The target was a sulfurtransferase.

Target sequence: MALEVNGKTIETDDHGNLADPHTWDQDVAMAIAAADDTMGELTQEHFDVLKYLREEFFNNNGNQPMERQINKDMGKIWGKKISSKDLYNLFPGAPSKQGNRIAGLPYVNRKGGY

Starting minibinder sequence: QQLSPEEQEERRMRQEVRQAMFEIMRVLFNPRSREETQRALRGFLRMRERLGPRAKRKTSPAFLRRIRRALQ

Every structure and every effect on binding described here was computed by a predictive model, and none was measured.

## Trial 1: R18V and R26Y

Mutating the starting binder's first helix with R18V and R26Y gave a large predicted loss. R18 had rested against target A34 and A35, while R26 had formed a salt bridge with target D27 and a hydrogen bond to target N6. The variant could not be placed reliably, and either lost packing or lost polar bonds could have been responsible. The starting design remained the current lead.

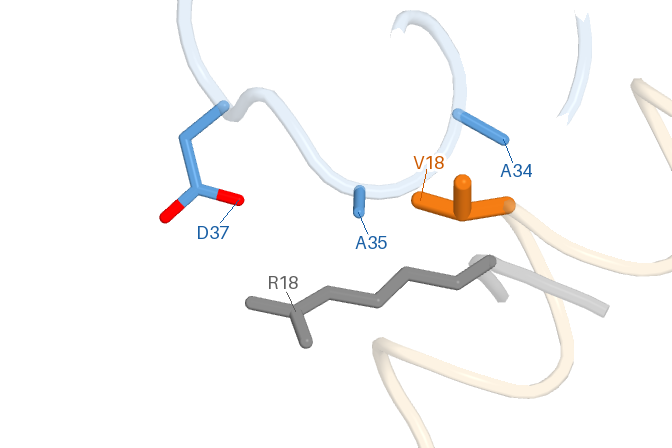
R18V overlaid on the earlier pose, with the old side chain in gray, the new one in orange and target A34, A35 and D37 in blue. In every panel, a dashed line is a polar contact in that particular model; the text follows the consensus of the predictions, so the two can differ.

## Trial 2: K58F

With K58F in the binder's third helix, predicted affinity fell sharply. The lysine had hydrogen-bonded to the backbone of target A33, A34, D36 and M39, where a helix gives way to a loop. Exposed carbonyls at a helix end suit a positively charged donor. Phenylalanine offers neither charge nor donor, which probably explains why no dependable binding pose emerged.

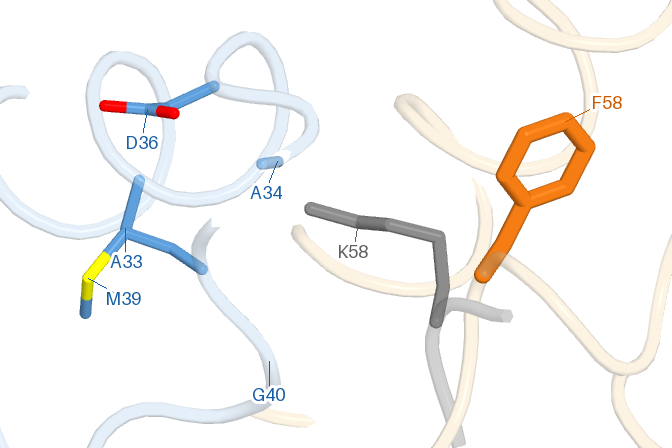
K58F superimposed on the earlier pose, beside target A33, A34, D36, M39 and G40.

## Trial 3: K58T

K58T, at the same binder position, was predicted to destabilize the complex severely, and the pose was again uncertain. Threonine can donate a hydrogen bond, but it is short and neutral. This stretch of target backbone seemed to need lysine's reach, its charge or both.

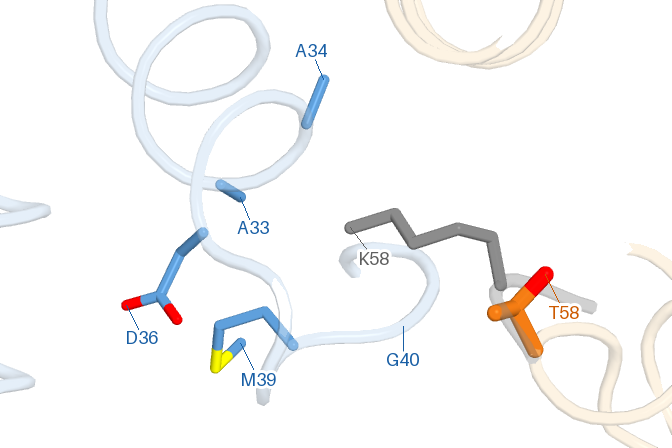
K58T overlaid on the earlier pose, near target A33, A34, D36, M39 and G40.

## Trial 4: R18M and S60H

Pairing R18M with S60H produced a large predicted loss. In the current lead, R18 lay against target A34 and A35, and the loop residue S60 hydrogen-bonded to target E41. A bulkier histidine might have disrupted that bond, but the variant had no reliable pose in which to check either mutation.

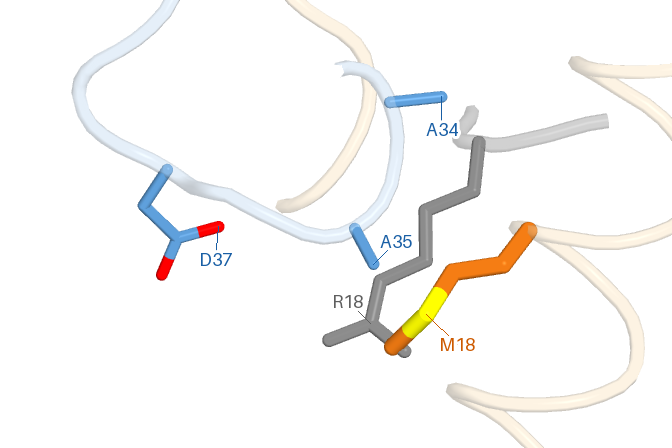
R18M with target A34, A35 and D37.

## Trial 5: M21K and K58F

Predicted affinity rose when M21K, in the first helix, was combined with K58F. Binder M21 had leaned on target E41, whereas K21 lay against target A34 and hydrogen-bonded to its backbone. F58 only grazed target D37. The binder shifted, so that its R66 gained packing and a salt bridge with target E41 and its M25 reached target A33. Binder R18, M25 and F29 lost contact with target A34, M30 and L42, respectively.

Since K58F alone had been so costly, M21K accounted for the recovery, probably by supplying a lysine to the same helix end from another position. This double mutant became the current lead.

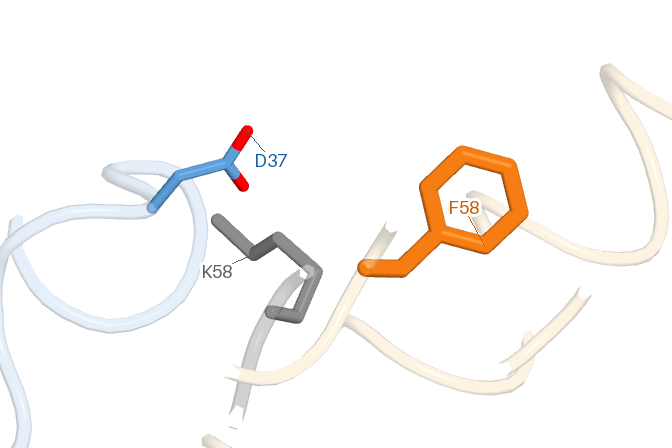
K58F near target D37, with the old binder superimposed on the new pose.

## Trial 6: M25F and F29L

M25F and F29L, both in the first helix, left predicted affinity essentially unchanged. Compared with methionine, F25 added target M30 and G40 but gave up L42. L29 kept target M30, T43 and F47 while losing Q26, and binder K21 gained backbone hydrogen bonds to target D36 and M39. Both mutated positions stayed hydrophobic, and the gains and losses may have balanced. Neither mutation was kept.

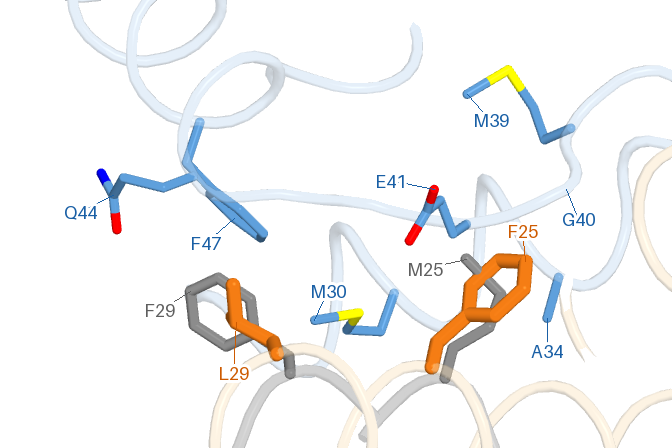
M25F and F29L among target M30, A34, G40, E41 and F47.

## Trial 7: F29V

A steep fall in predicted affinity followed F29V. The binder's phenylalanine had covered target Q26, M30, T43 and F47, and with valine there was no trustworthy pose. Leucine had been tolerated alongside M25F, which suggested that the shorter, beta-branched valine could not reach far enough into this largely hydrophobic patch.

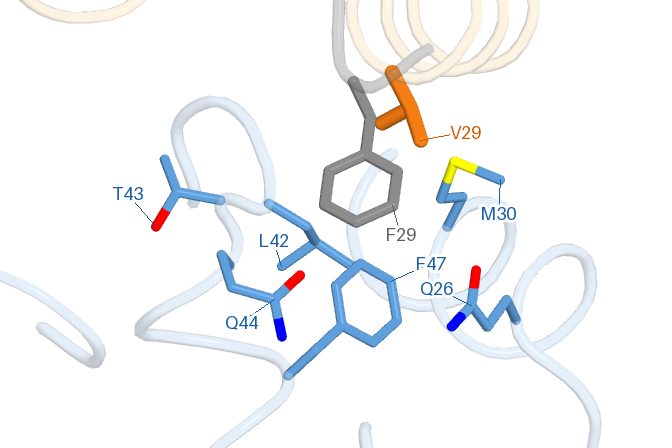
F29V with target Q26, M30, L42, T43 and F47.

## Trial 8: R57Y and S60Y

R57Y in the third helix and S60Y in the following loop were together predicted to destabilize the complex. Binder position 57 only brushed target D37, before and after. S60 had been in marginal contact with target D37 and M39, while Y60 settled against target T38. Binder K21 also gained a backbone hydrogen bond to target D36, and binder M25 reached target M30. These added contacts did not explain the loss.

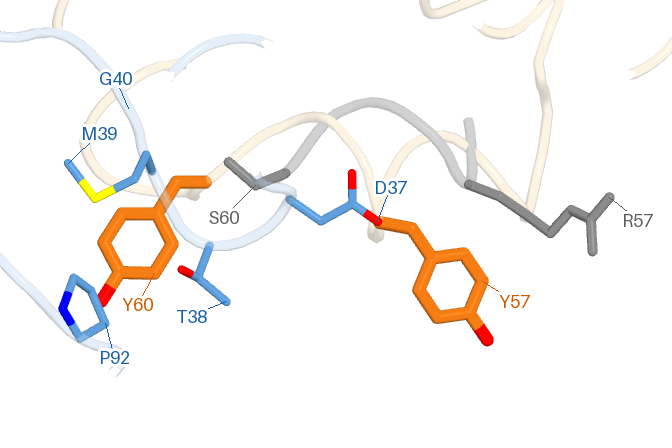
R57Y and S60Y near target D37, T38, M39, G40 and P92.

## Trial 9: K21R and S60T

The combination of K21R and S60T brought no clear predicted gain or loss. R21 hydrogen-bonded to the backbone of target A33, A34, D36 and M39, the same set once held by binder K58. T60 met target T38, while binder M25 lost target E41. Arginine appeared to be a workable donor here, although the wider network gave the pair no net advantage. The current lead was retained.

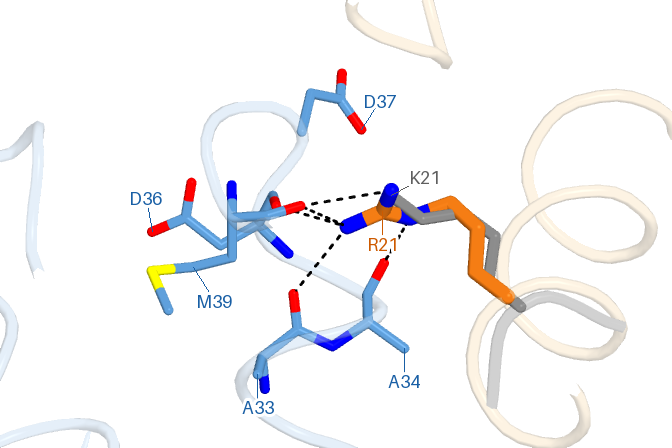
K21R with target A33, A34, D36, D37 and M39.

## Trial 10: M25A

M25A caused a large predicted loss. The binder's methionine had sat in the middle of the interface, spanning target A33 and A34 on the helix and E41 and L42 on the loop. Alanine probably left that space unfilled, and the model found no convincing arrangement for the complex.

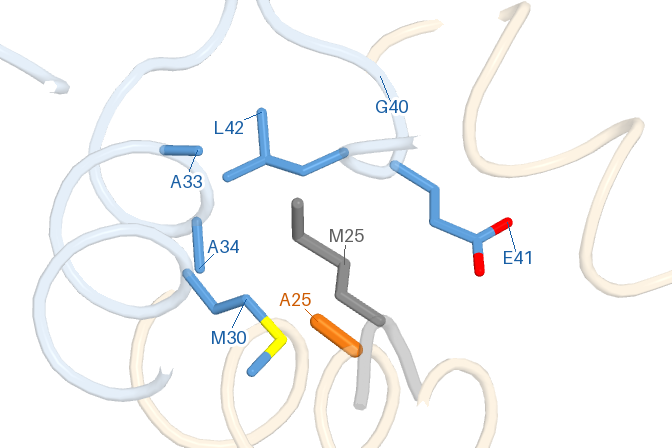
M25A surrounded by target M30, A33, A34, G40, E41 and L42.

## Trial 11: F22Y and M25V

Predicted affinity dropped sharply with F22Y and M25V in the first helix. F22 had lain across target D27, M30 and A31. The variant adopted a different pose, with Y22 against target M1, A2, L3, T12 and A35 and hydrogen-bonded to T12, and V25 against target A31, A34 and A35. The added hydroxyl, the shorter side chain at 25 or both may have disfavored the earlier fit.

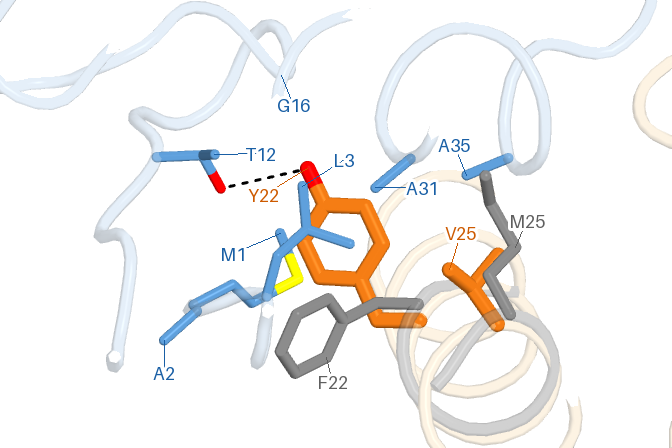
F22Y and M25V near target M1, A2, L3, T12, A31 and A35, with the old binder overlaid on the new pose.

## Trial 12: K21W and M25W

Introducing K21W and M25W was predicted to destabilize the complex greatly, and no well-defined pose remained. W21 removed the charged group that had bonded to the backbone of target A34. W25 may also have been too large for the space between the target's helix and loop. The two effects could not be separated.

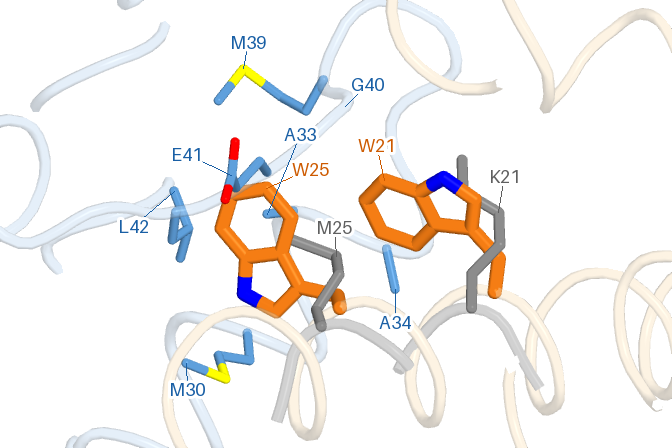
K21W and M25W superimposed on the earlier pose, among target M30, A33, A34, M39, E41 and L42.

## Trial 13: S60A

S60A, alone in the binder loop, gave a predicted gain. Serine had only skimmed target D37 and M39, whereas alanine tucked against target T38. Elsewhere, binder R14 gained a salt bridge with target D37, K21 a backbone hydrogen bond to target D36, and M25 a contact with target M30. Binder M25 and R66 stopped packing against target E41, though the R66 salt bridge persisted.

Tyrosine and threonine had also reached T38, in double mutants that brought no gain, so that contact was unlikely to be the whole reason. A small side chain may have let the surrounding interface settle better. The variant became the current lead.

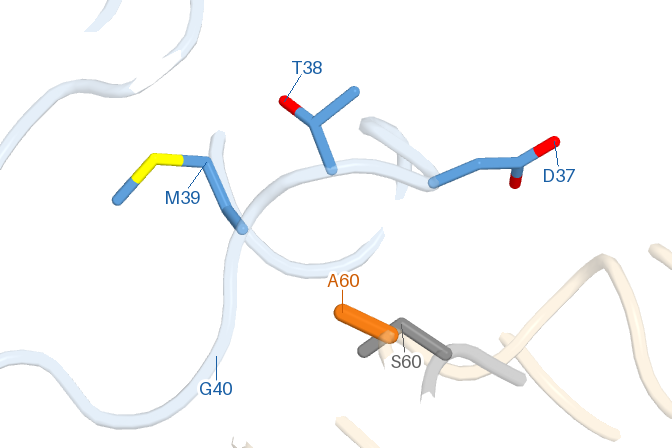
S60A beside target D37, T38, M39 and G40.

## Trial 14: K21Q and L28R

With K21Q and L28R in the first helix, predicted affinity fell steeply. Q21 kept the backbone hydrogen bond to target A34, but lost the packing there and the bond to target D36. R28 stayed against target E41, as leucine had, and added a salt bridge. Meanwhile, the salt bridges from binder R14 to target D37 and from binder R26 to target D27 disappeared, and binder M25 traded target L42 for E41. Losing the charge at 21 was a plausible cause, though L28R may have contributed.

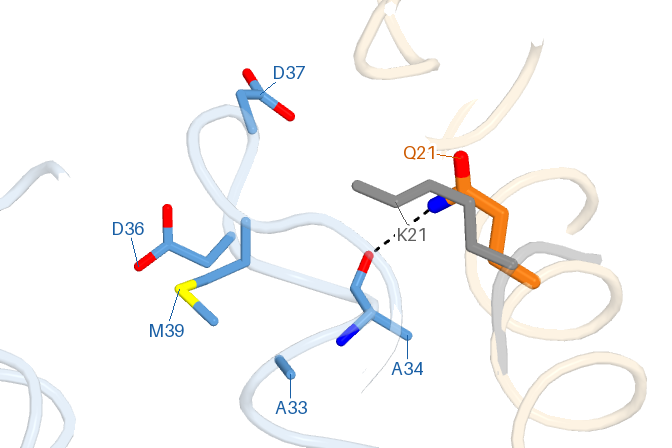
K21Q with target A33, A34, D36, D37 and M39.

## Trial 15: R66Y

R66Y, in the binder's fourth helix, led to a large predicted loss. Tyrosine still touched target E41 but could not replace the arginine's salt bridge. With no other contacts changing, charge pairing with this glutamate appeared to matter much more than simply covering it.

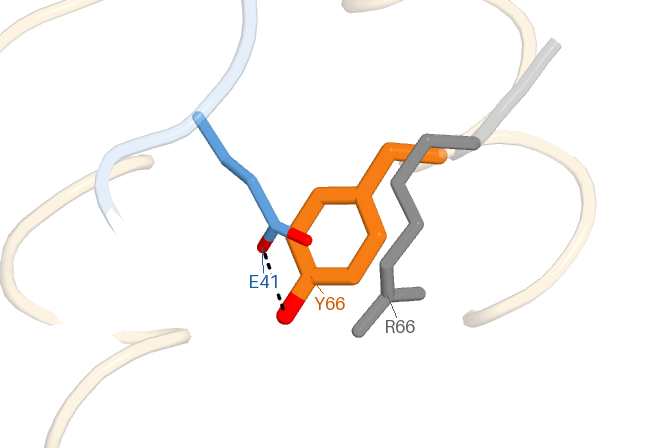
R66Y next to target E41.

## Trial 16: R14K and F63Y

Together, R14K in the first helix and F63Y in the fourth were predicted to destabilize the complex strongly. R14 had formed a salt bridge with target D37, whereas K14 made no persistent contact. Y63 kept phenylalanine's contacts with target G40 and E41, but binder M25 lost target L42 and binder A60 lost target T38. Lysine's shorter reach or tyrosine's extra hydroxyl could have been to blame, conservative as both mutations were.

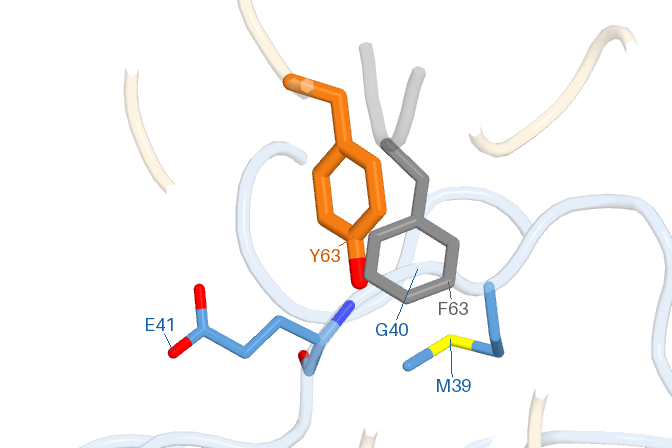
F63Y with target M39, G40 and E41.

## Trial 17: F22Q and R26W

Predicted affinity fell far below that of the current lead with F22Q and R26W. F22 had covered target D27, M30 and A31, while R26 had lain against target D27 and M30 and paired with the aspartate's charge. The variant could not be positioned with any certainty, perhaps because it gave up both an aromatic contact and a salt bridge along the same target helix.

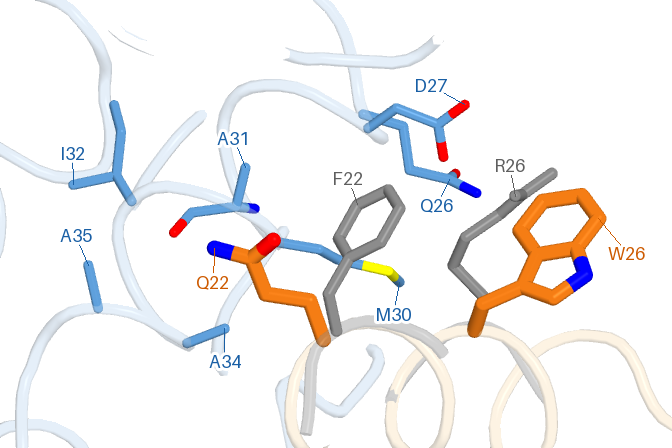
F22Q and R26W overlaid on the earlier pose, near target Q26, D27, M30 and A31.

## Trial 18: R18M

R18M on its own made little difference to predicted affinity. Methionine rested on target A34 and A35 just as arginine had, and binder M25 exchanged target L42 for G40. Position 18 thus seemed to work through the nonpolar length of its side chain. This cast suspicion on S60H in trial 4, although the background and pose had differed there. The mutation was not carried forward.

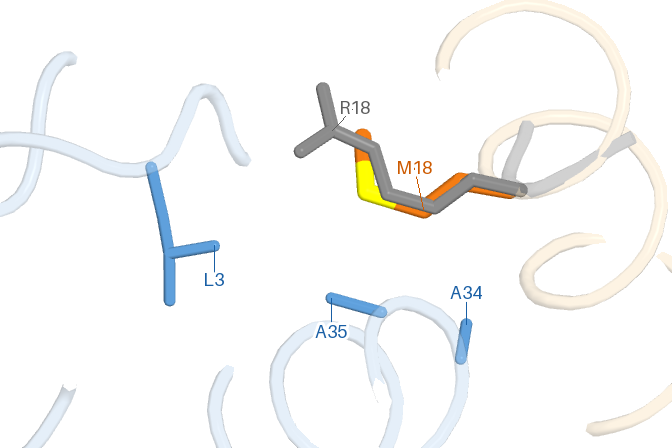
R18M beside target L3, A34 and A35.

## The final design

The best design was the variant from trial 13, carrying M21K, K58F and S60A. Its predicted affinity was far above that of the start, and its interface was modelled with confidence.

Final sequence: QQLSPEEQEERRMRQEVRQAKFEIMRVLFNPRSREETQRALRGFLRMRERLGPRAKRFTAPAFLRRIRRALQ

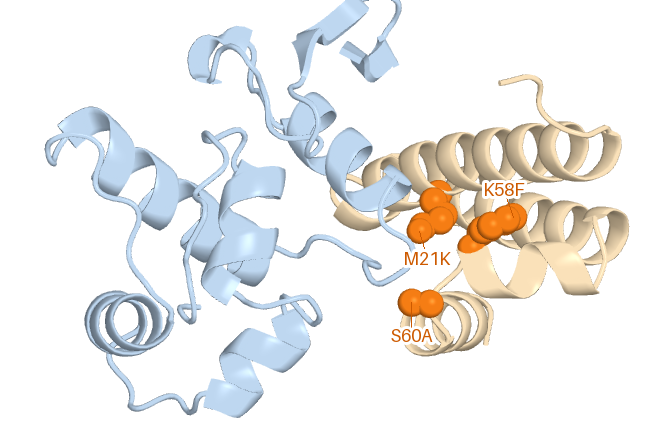
The whole final complex, with the target in pale blue, the binder in pale orange and the side chains that differ from the start as orange spheres.

## What the predictions favored

The predictions favored a long, positively charged donor aimed at the target backbone around A34 and D36. Lysine served from binder position 58 or 21, and arginine at 21 was tolerated alongside S60T. Every variant lacking such a residue at both positions suffered a large predicted loss.

Beside that anchor, they favored substantial hydrophobic side chains: binder F22 on target M30 and A31, M25 between the target's helix and loop, and F29 against target M30, T43 and F47. F25 with L29 was an acceptable alternative, but alanine at 25 and valine at 29 were strongly disfavored. So were the double mutants carrying a more polar residue at 22 or tryptophan at 25.

Around this core, the preferred design paired binder R14, R26 and R66 with target D37, D27 and E41, respectively, although only R66 was tested alone. Binder L28 and F63 added packing around target E41, and position 18 accepted arginine or methionine. At loop position 60, the predictions favored a small alanine against target T38, while variants with a bulky ring there, each carrying a second mutation, lost predicted affinity.